Scientist: A proline sits in a loop of the target, right against the binder. The target is a CENP-V/GFA domain-containing protein from Ruegeria, possibly just one domain of it.

Its sequence is: MQGHCLCGTIRYEVDPPVLSCVSCHCDSCRRQCAAPMTTYFGVRDGQWRWTGEPPKTFNSSPGVERSFCPNCGTPISFRSQAMSDVLHLYVATLEDPNQLQPTLHVAHEERLDWLKLDDDLPVCIGPDYTKVQPIS

The starting minibinder, 87 residues long, is: QNWRLSQRKIDLLIDEVEALLSARLSFDEIVSSLYEFYHENGFKSQQRDTAMYLFTKVGRELGFSPGSDVSEFIELLRREIREVMAQ

Colleague: That proline is the target's Pro62. Every structure and outcome here comes from a structural model, so each is a plausible prediction that no measurement has verified.

Scientist: What does the binder mutation His39Asp, in helix 2, do?

Colleague: Predicted affinity is essentially unchanged. His39 rests against the target's Glu109, and aspartate does too, despite bringing two negative charges together. That pairing seems tolerable here, but the starting design remains the running best.

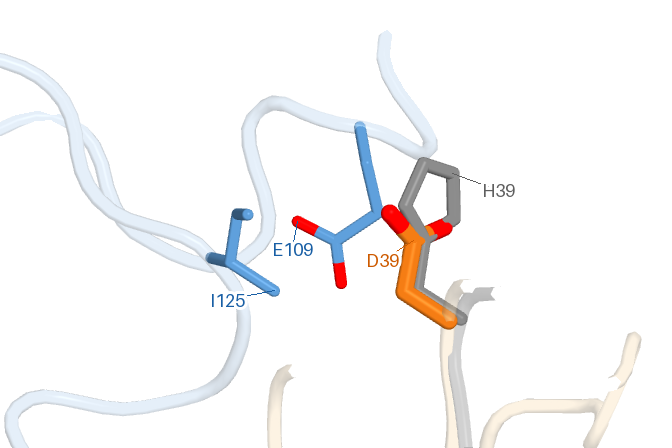
His39Asp with the target's Glu109 and Ile125, showing the old side chain in gray, the new one in orange and target residues in blue. The close-ups each come from a single predicted structure, whose polar contacts are dashed; the description keeps to bonds found in a majority of the models.

Scientist: And Ser32Thr, on the same helix?

Colleague: It performs about the same in silico and is not kept. Serine hydrogen-bonds to the target's Asp128 and Thr130, whereas threonine leans on Tyr129. The binder's Phe27 also reaches the target's Ile135, so new packing may offset the missing bonds.

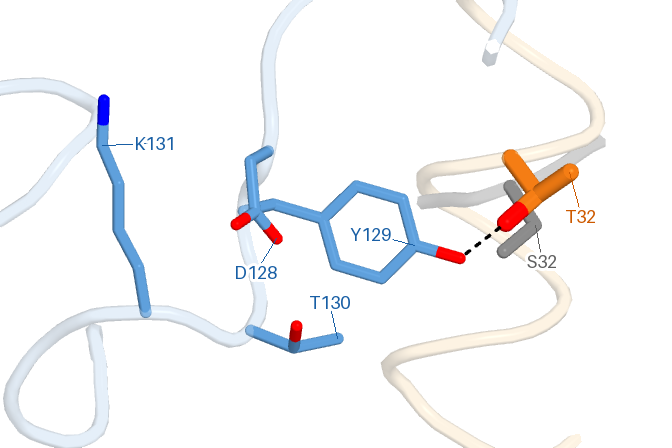
Ser32Thr beside the target's Asp128, Tyr129 and Thr130.

Scientist: What about Thr50Gly in helix 3?

Colleague: That is a predicted loss. Thr50 lies against the target's Pro62, which glycine only grazes, and the binder's Val84 loses the proline too. Although binder Gln46 gains a hydrogen bond to the backbone of target Ser60, the ring probably needs cover. Glycine may also loosen the helix.

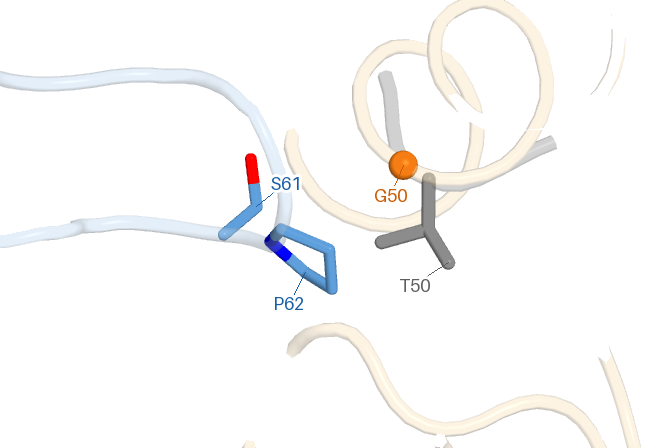
Thr50Gly with the target's Ser61 and Pro62.

Scientist: How does Tyr35Arg fare, back in helix 2?

Colleague: It is expected to reduce affinity. Tyrosine lies across the target's Pro127 and Asp128, while arginine hydrogen-bonds to the backbone of Ile125 instead. The binder's Arg48 now meets Pro127, but a broad ring seems to suit this loop better than a flexible, charged chain.

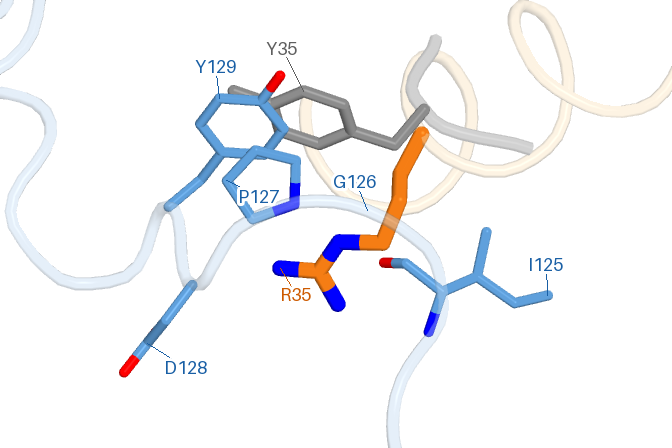
Tyr35Arg along the target's Ile125 to Tyr129.

Scientist: What happens with Ser45Met in helix 3?

Colleague: The design is a poorer predicted binder. Serine fits against the target's Asp27 and hydrogen-bonds to Ser28. Methionine cannot replace that hydroxyl and settles against Cys26 and Glu110, while the binder's Thr50 leaves target Pro62. The spot probably suits something small and polar.

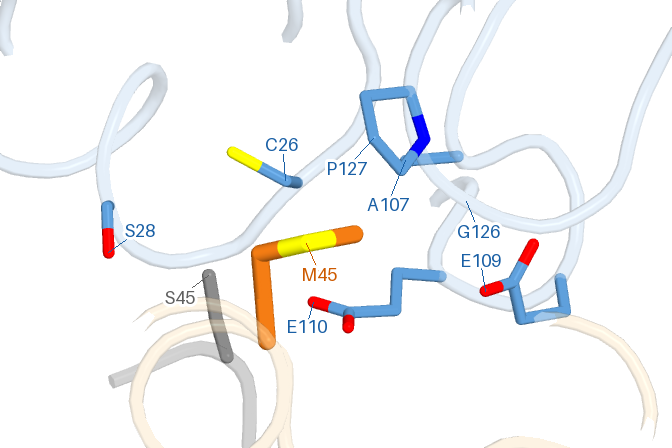
Ser45Met among the target's Cys26, Ser28 and Glu110.

Scientist: And next door, Gln46Thr?

Colleague: There is no appreciable predicted change, so glutamine stays. Both side chains merely brush the target's Ser28, Ser60 and Ser61, which suggests there is little to lose here.

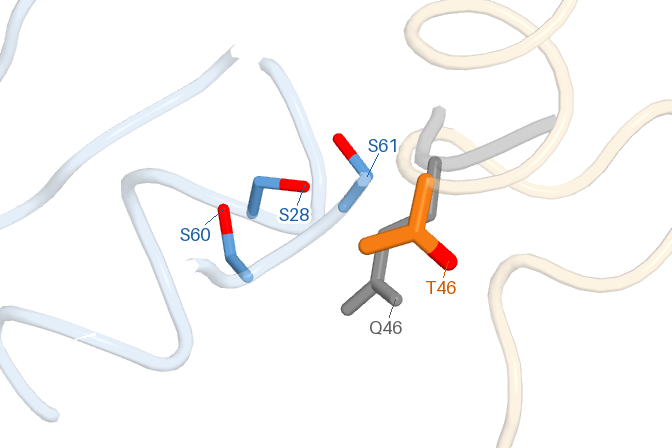
Gln46Thr near the target's Ser28, Ser60 and Ser61.

Scientist: What does Asp49Met do, a turn further along?

Colleague: It underperforms in silico. Aspartate sits against the target's Val64. Methionine might seem a natural partner for valine, yet it makes only glancing contact with Val64 and Ser61. The shorter side chain apparently fits better.

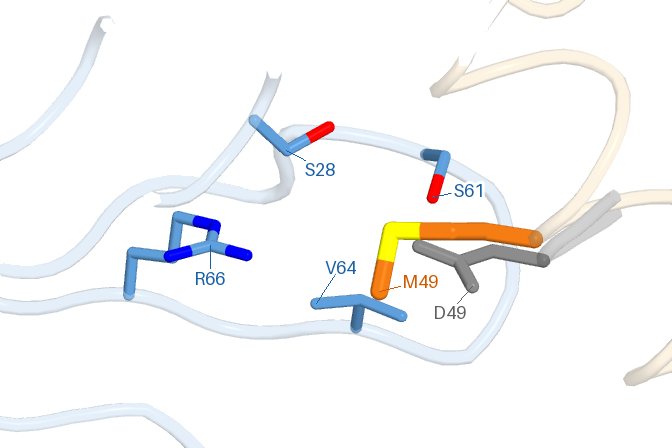
Asp49Met with the target's Ser61 and Val64.

Scientist: What about Asn2Arg, in the binder's opening loop?

Colleague: That is a predicted gain, and it becomes the running best. Asparagine has no lasting contact, and arginine lands near the target's Arg31, a like charge, so the local contacts don't explain it. Elsewhere, the binder's Asp28 and Val31 now meet target Thr130, and Tyr35 reaches target Ile125. The benefit may come indirectly from a better-seated helix 2.

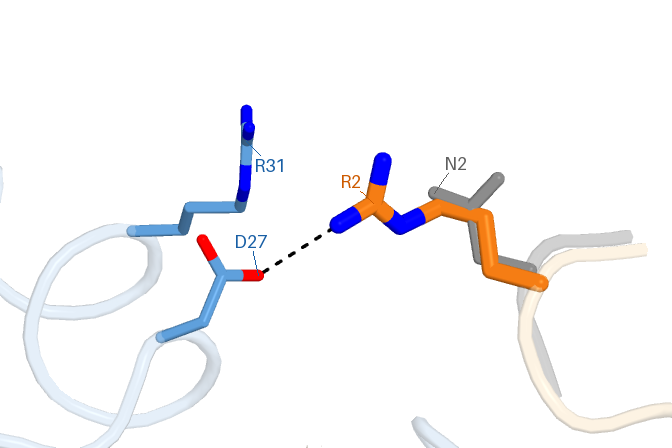
Asn2Arg near the target's Asp27 and Arg31.

Scientist: With Arg2 in place, how does Arg48Phe in helix 3 do?

Colleague: It is expected to reduce affinity sharply. Arg48 forms a salt bridge with the target's Glu110 and lies against Pro127. Phenylalanine has no polar group to offer the glutamate and holds no stable contact. The binder's Val31 and Ser32 also let go of target Thr130.

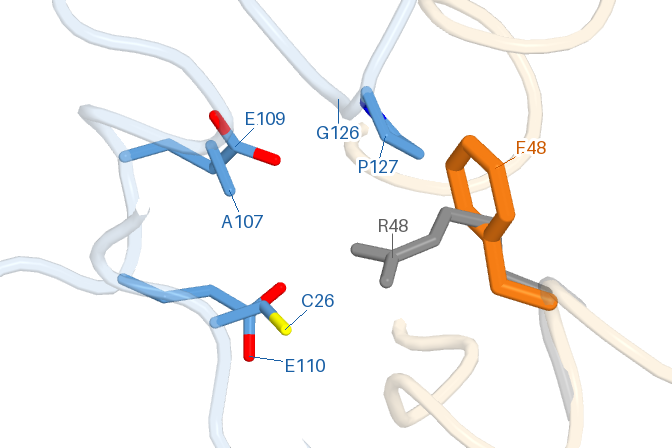
Arg48Phe with the target's Glu109, Glu110 and Pro127.

Scientist: And His39Val?

Colleague: This design underperforms the running best in silico. Histidine now touches the target's Glu109 and Ile125, and valine keeps only Glu109. Binder Arg48 gains a salt bridge to Glu109, but Ser32 loses its hydrogen bonds to the target. Since aspartate was tolerated in the starting design, position 39 may prefer polar side chains.

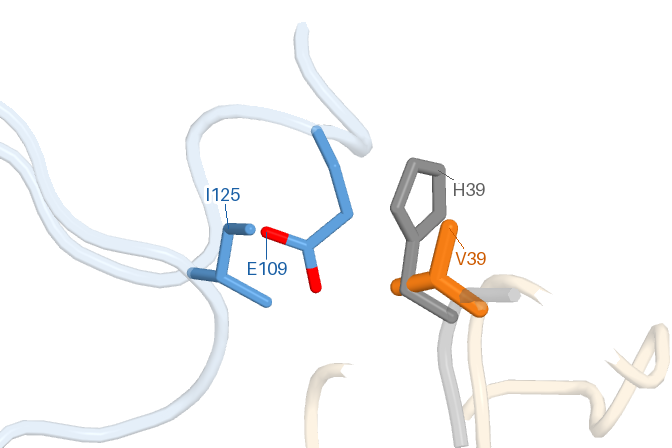
His39Val beside the target's Glu109 and Ile125.

Scientist: What does Arg48Tyr give?

Colleague: A better predicted binder, which becomes the running best and keeps Arg2. Tyrosine replaces the salt bridge with a hydrogen bond to the target's Glu110 and packs against both Glu110 and Pro127. Binder Asp49 also returns to target Val64, though His39 leaves target Ile125. Phenylalanine differs only by the hydroxyl, so that group probably anchors the ring.

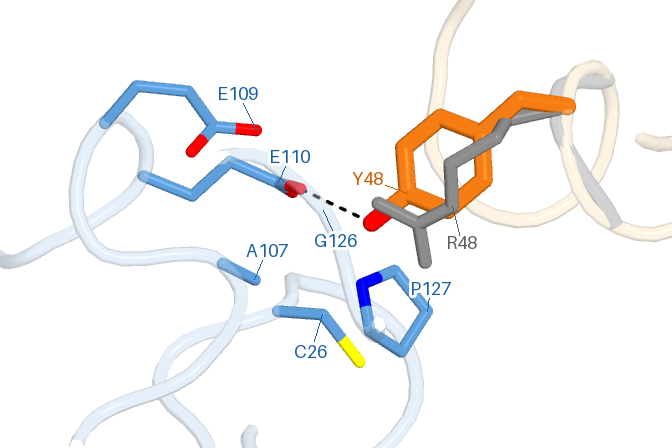
Arg48Tyr with the target's Glu110 and Pro127.

Scientist: How about Arg60Ser, further along helix 3?

Colleague: The outcome is a predicted loss. Arginine hydrogen-bonds to the backbone of the target's Gln81 and Ala82, and serine, presumably too short, finds no lasting partner. The binder's Asp28 and Val31 also come away from target Thr130.

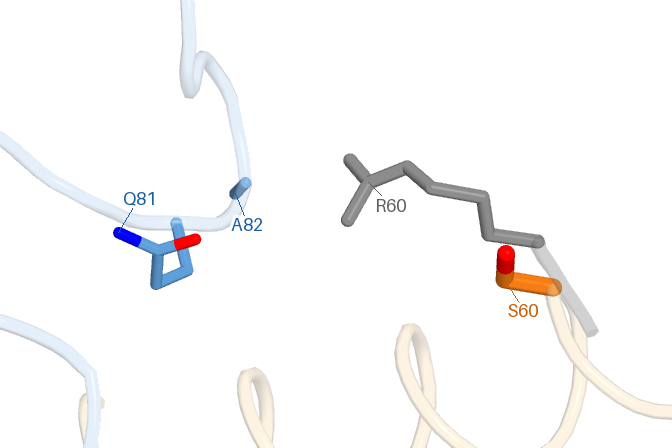
Arg60Ser near the target's Gln81 and Ala82.

Scientist: What happens with Tyr35Asp?

Colleague: It is a much poorer predicted binder. In the running best, tyrosine spans the target's Ile125, Gly126, Pro127 and Asp128. Aspartate keeps only Gly126 and adds a salt bridge to Lys131, while binder Asp28 and Val31 lose their packing. The charge pair apparently cannot replace the ring's broad coverage.

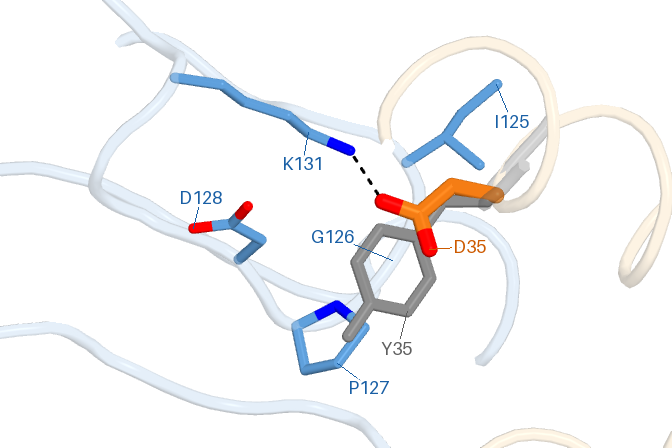
Tyr35Asp with the target's Ile125 to Asp128 and Lys131.

Scientist: And Tyr35Phe?

Colleague: That is expected to reduce affinity, though less severely. Phenylalanine still covers the target's Ile125 through Pro127, but trades Asp128 for Tyr129, and the binder's Ser32 loses its bond to Asp128. Tyrosine's hydroxyl may help position the ring, although it shows no hydrogen bond to the target.

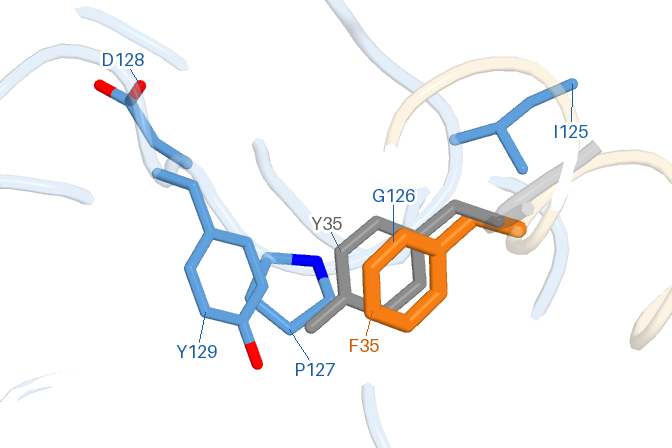
Tyr35Phe along the target's Ile125 to Tyr129.

Scientist: What does Ser32Thr do now, alongside Arg2 and Tyr48?

Colleague: Here it underperforms in silico. Threonine again swaps the bonds to the target's Asp128 and Thr130 for packing on Tyr129, and binder Phe27 meets target Val132, Gln133 and Pro134. This time, binder Asp28 and Val31 lose target Thr130, and Tyr35 loses target Ile125. The starting design lacked those contacts, which may be why the same mutation was neutral there.

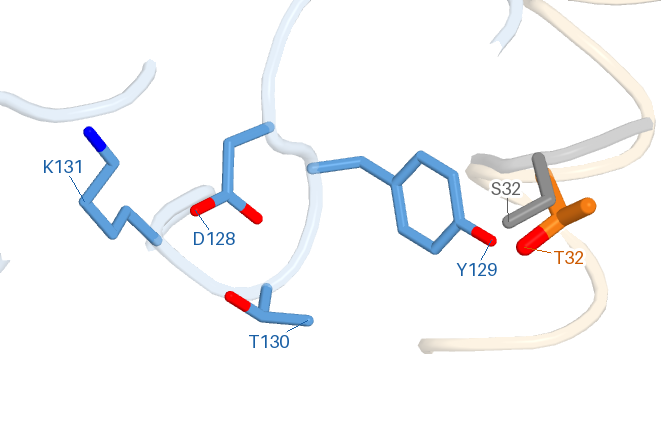
Ser32Thr with the target's Asp128 to Lys131.

Scientist: And Tyr48Gln?

Colleague: It brings a large predicted loss. Tyrosine's hydrogen bond to the target's Glu110 and its packing on Pro127 both disappear, and glutamine only skims Glu109 and Glu110. Binder Ser32 also loses its bond to target Asp128. Polarity alone seems insufficient without the reach of arginine or tyrosine.

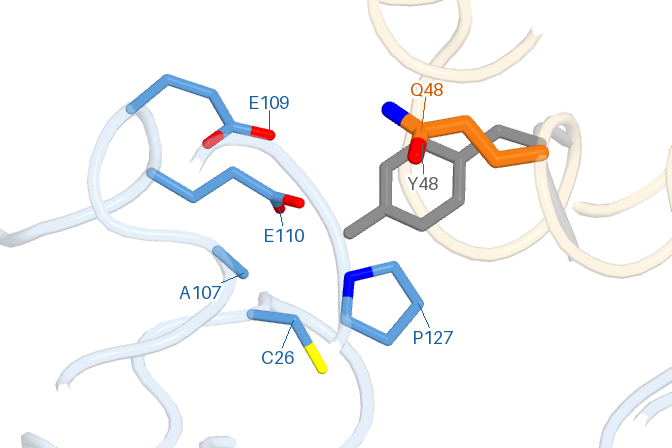
Tyr48Gln near the target's Glu109, Glu110 and Pro127.

Scientist: So which design comes out best overall?

Colleague: The one carrying Asn2Arg and Arg48Tyr. It is a far better predicted binder than the starting design, with a confidently modelled interface.

Its sequence is: QRWRLSQRKIDLLIDEVEALLSARLSFDEIVSSLYEFYHENGFKSQQYDTAMYLFTKVGRELGFSPGSDVSEFIELLRREIREVMAQ

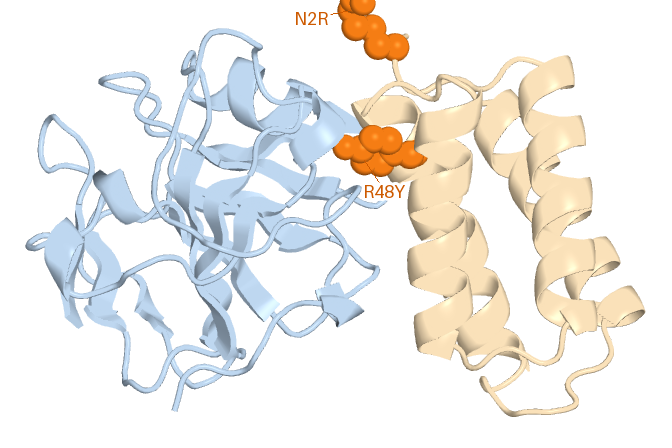
The final complex, with the target in pale blue, the binder in pale orange and the changed side chains, Arg2 and Tyr48, as orange spheres.

Scientist: What does this target want from a binder?

Colleague: The predictions favor two binder tyrosines flanking the target's Pro127. Tyr35 spreads over the loop from Ile125 to Asp128, and Tyr48 combines packing with a hydrogen bond to Glu110. They also favor covering the target's Pro62 with Thr50, joined by Trp3, Tyr53 and Val84, though those three are never varied.

Around these, the predictions favor small hydroxyl side chains, with Ser32 bonding to the target's Asp128 and Thr130, and Ser45 to its Ser28. Position 60 suits a long hydrogen-bond donor that reaches the backbone of the target's Gln81 and Ala82. Position 39 seems to prefer a polar residue, 49 keeps its compact aspartate, and 46 accepts threonine as well as glutamine. Arg2 helps for reasons that remain unclear.

The predictions argue against removing either tyrosine's hydroxyl, putting a charged residue at 35, shortening the side chain at 48, 50 or 60, or placing methionine at 45 or 49. A new contact is best judged by what it displaces, especially along helix 2.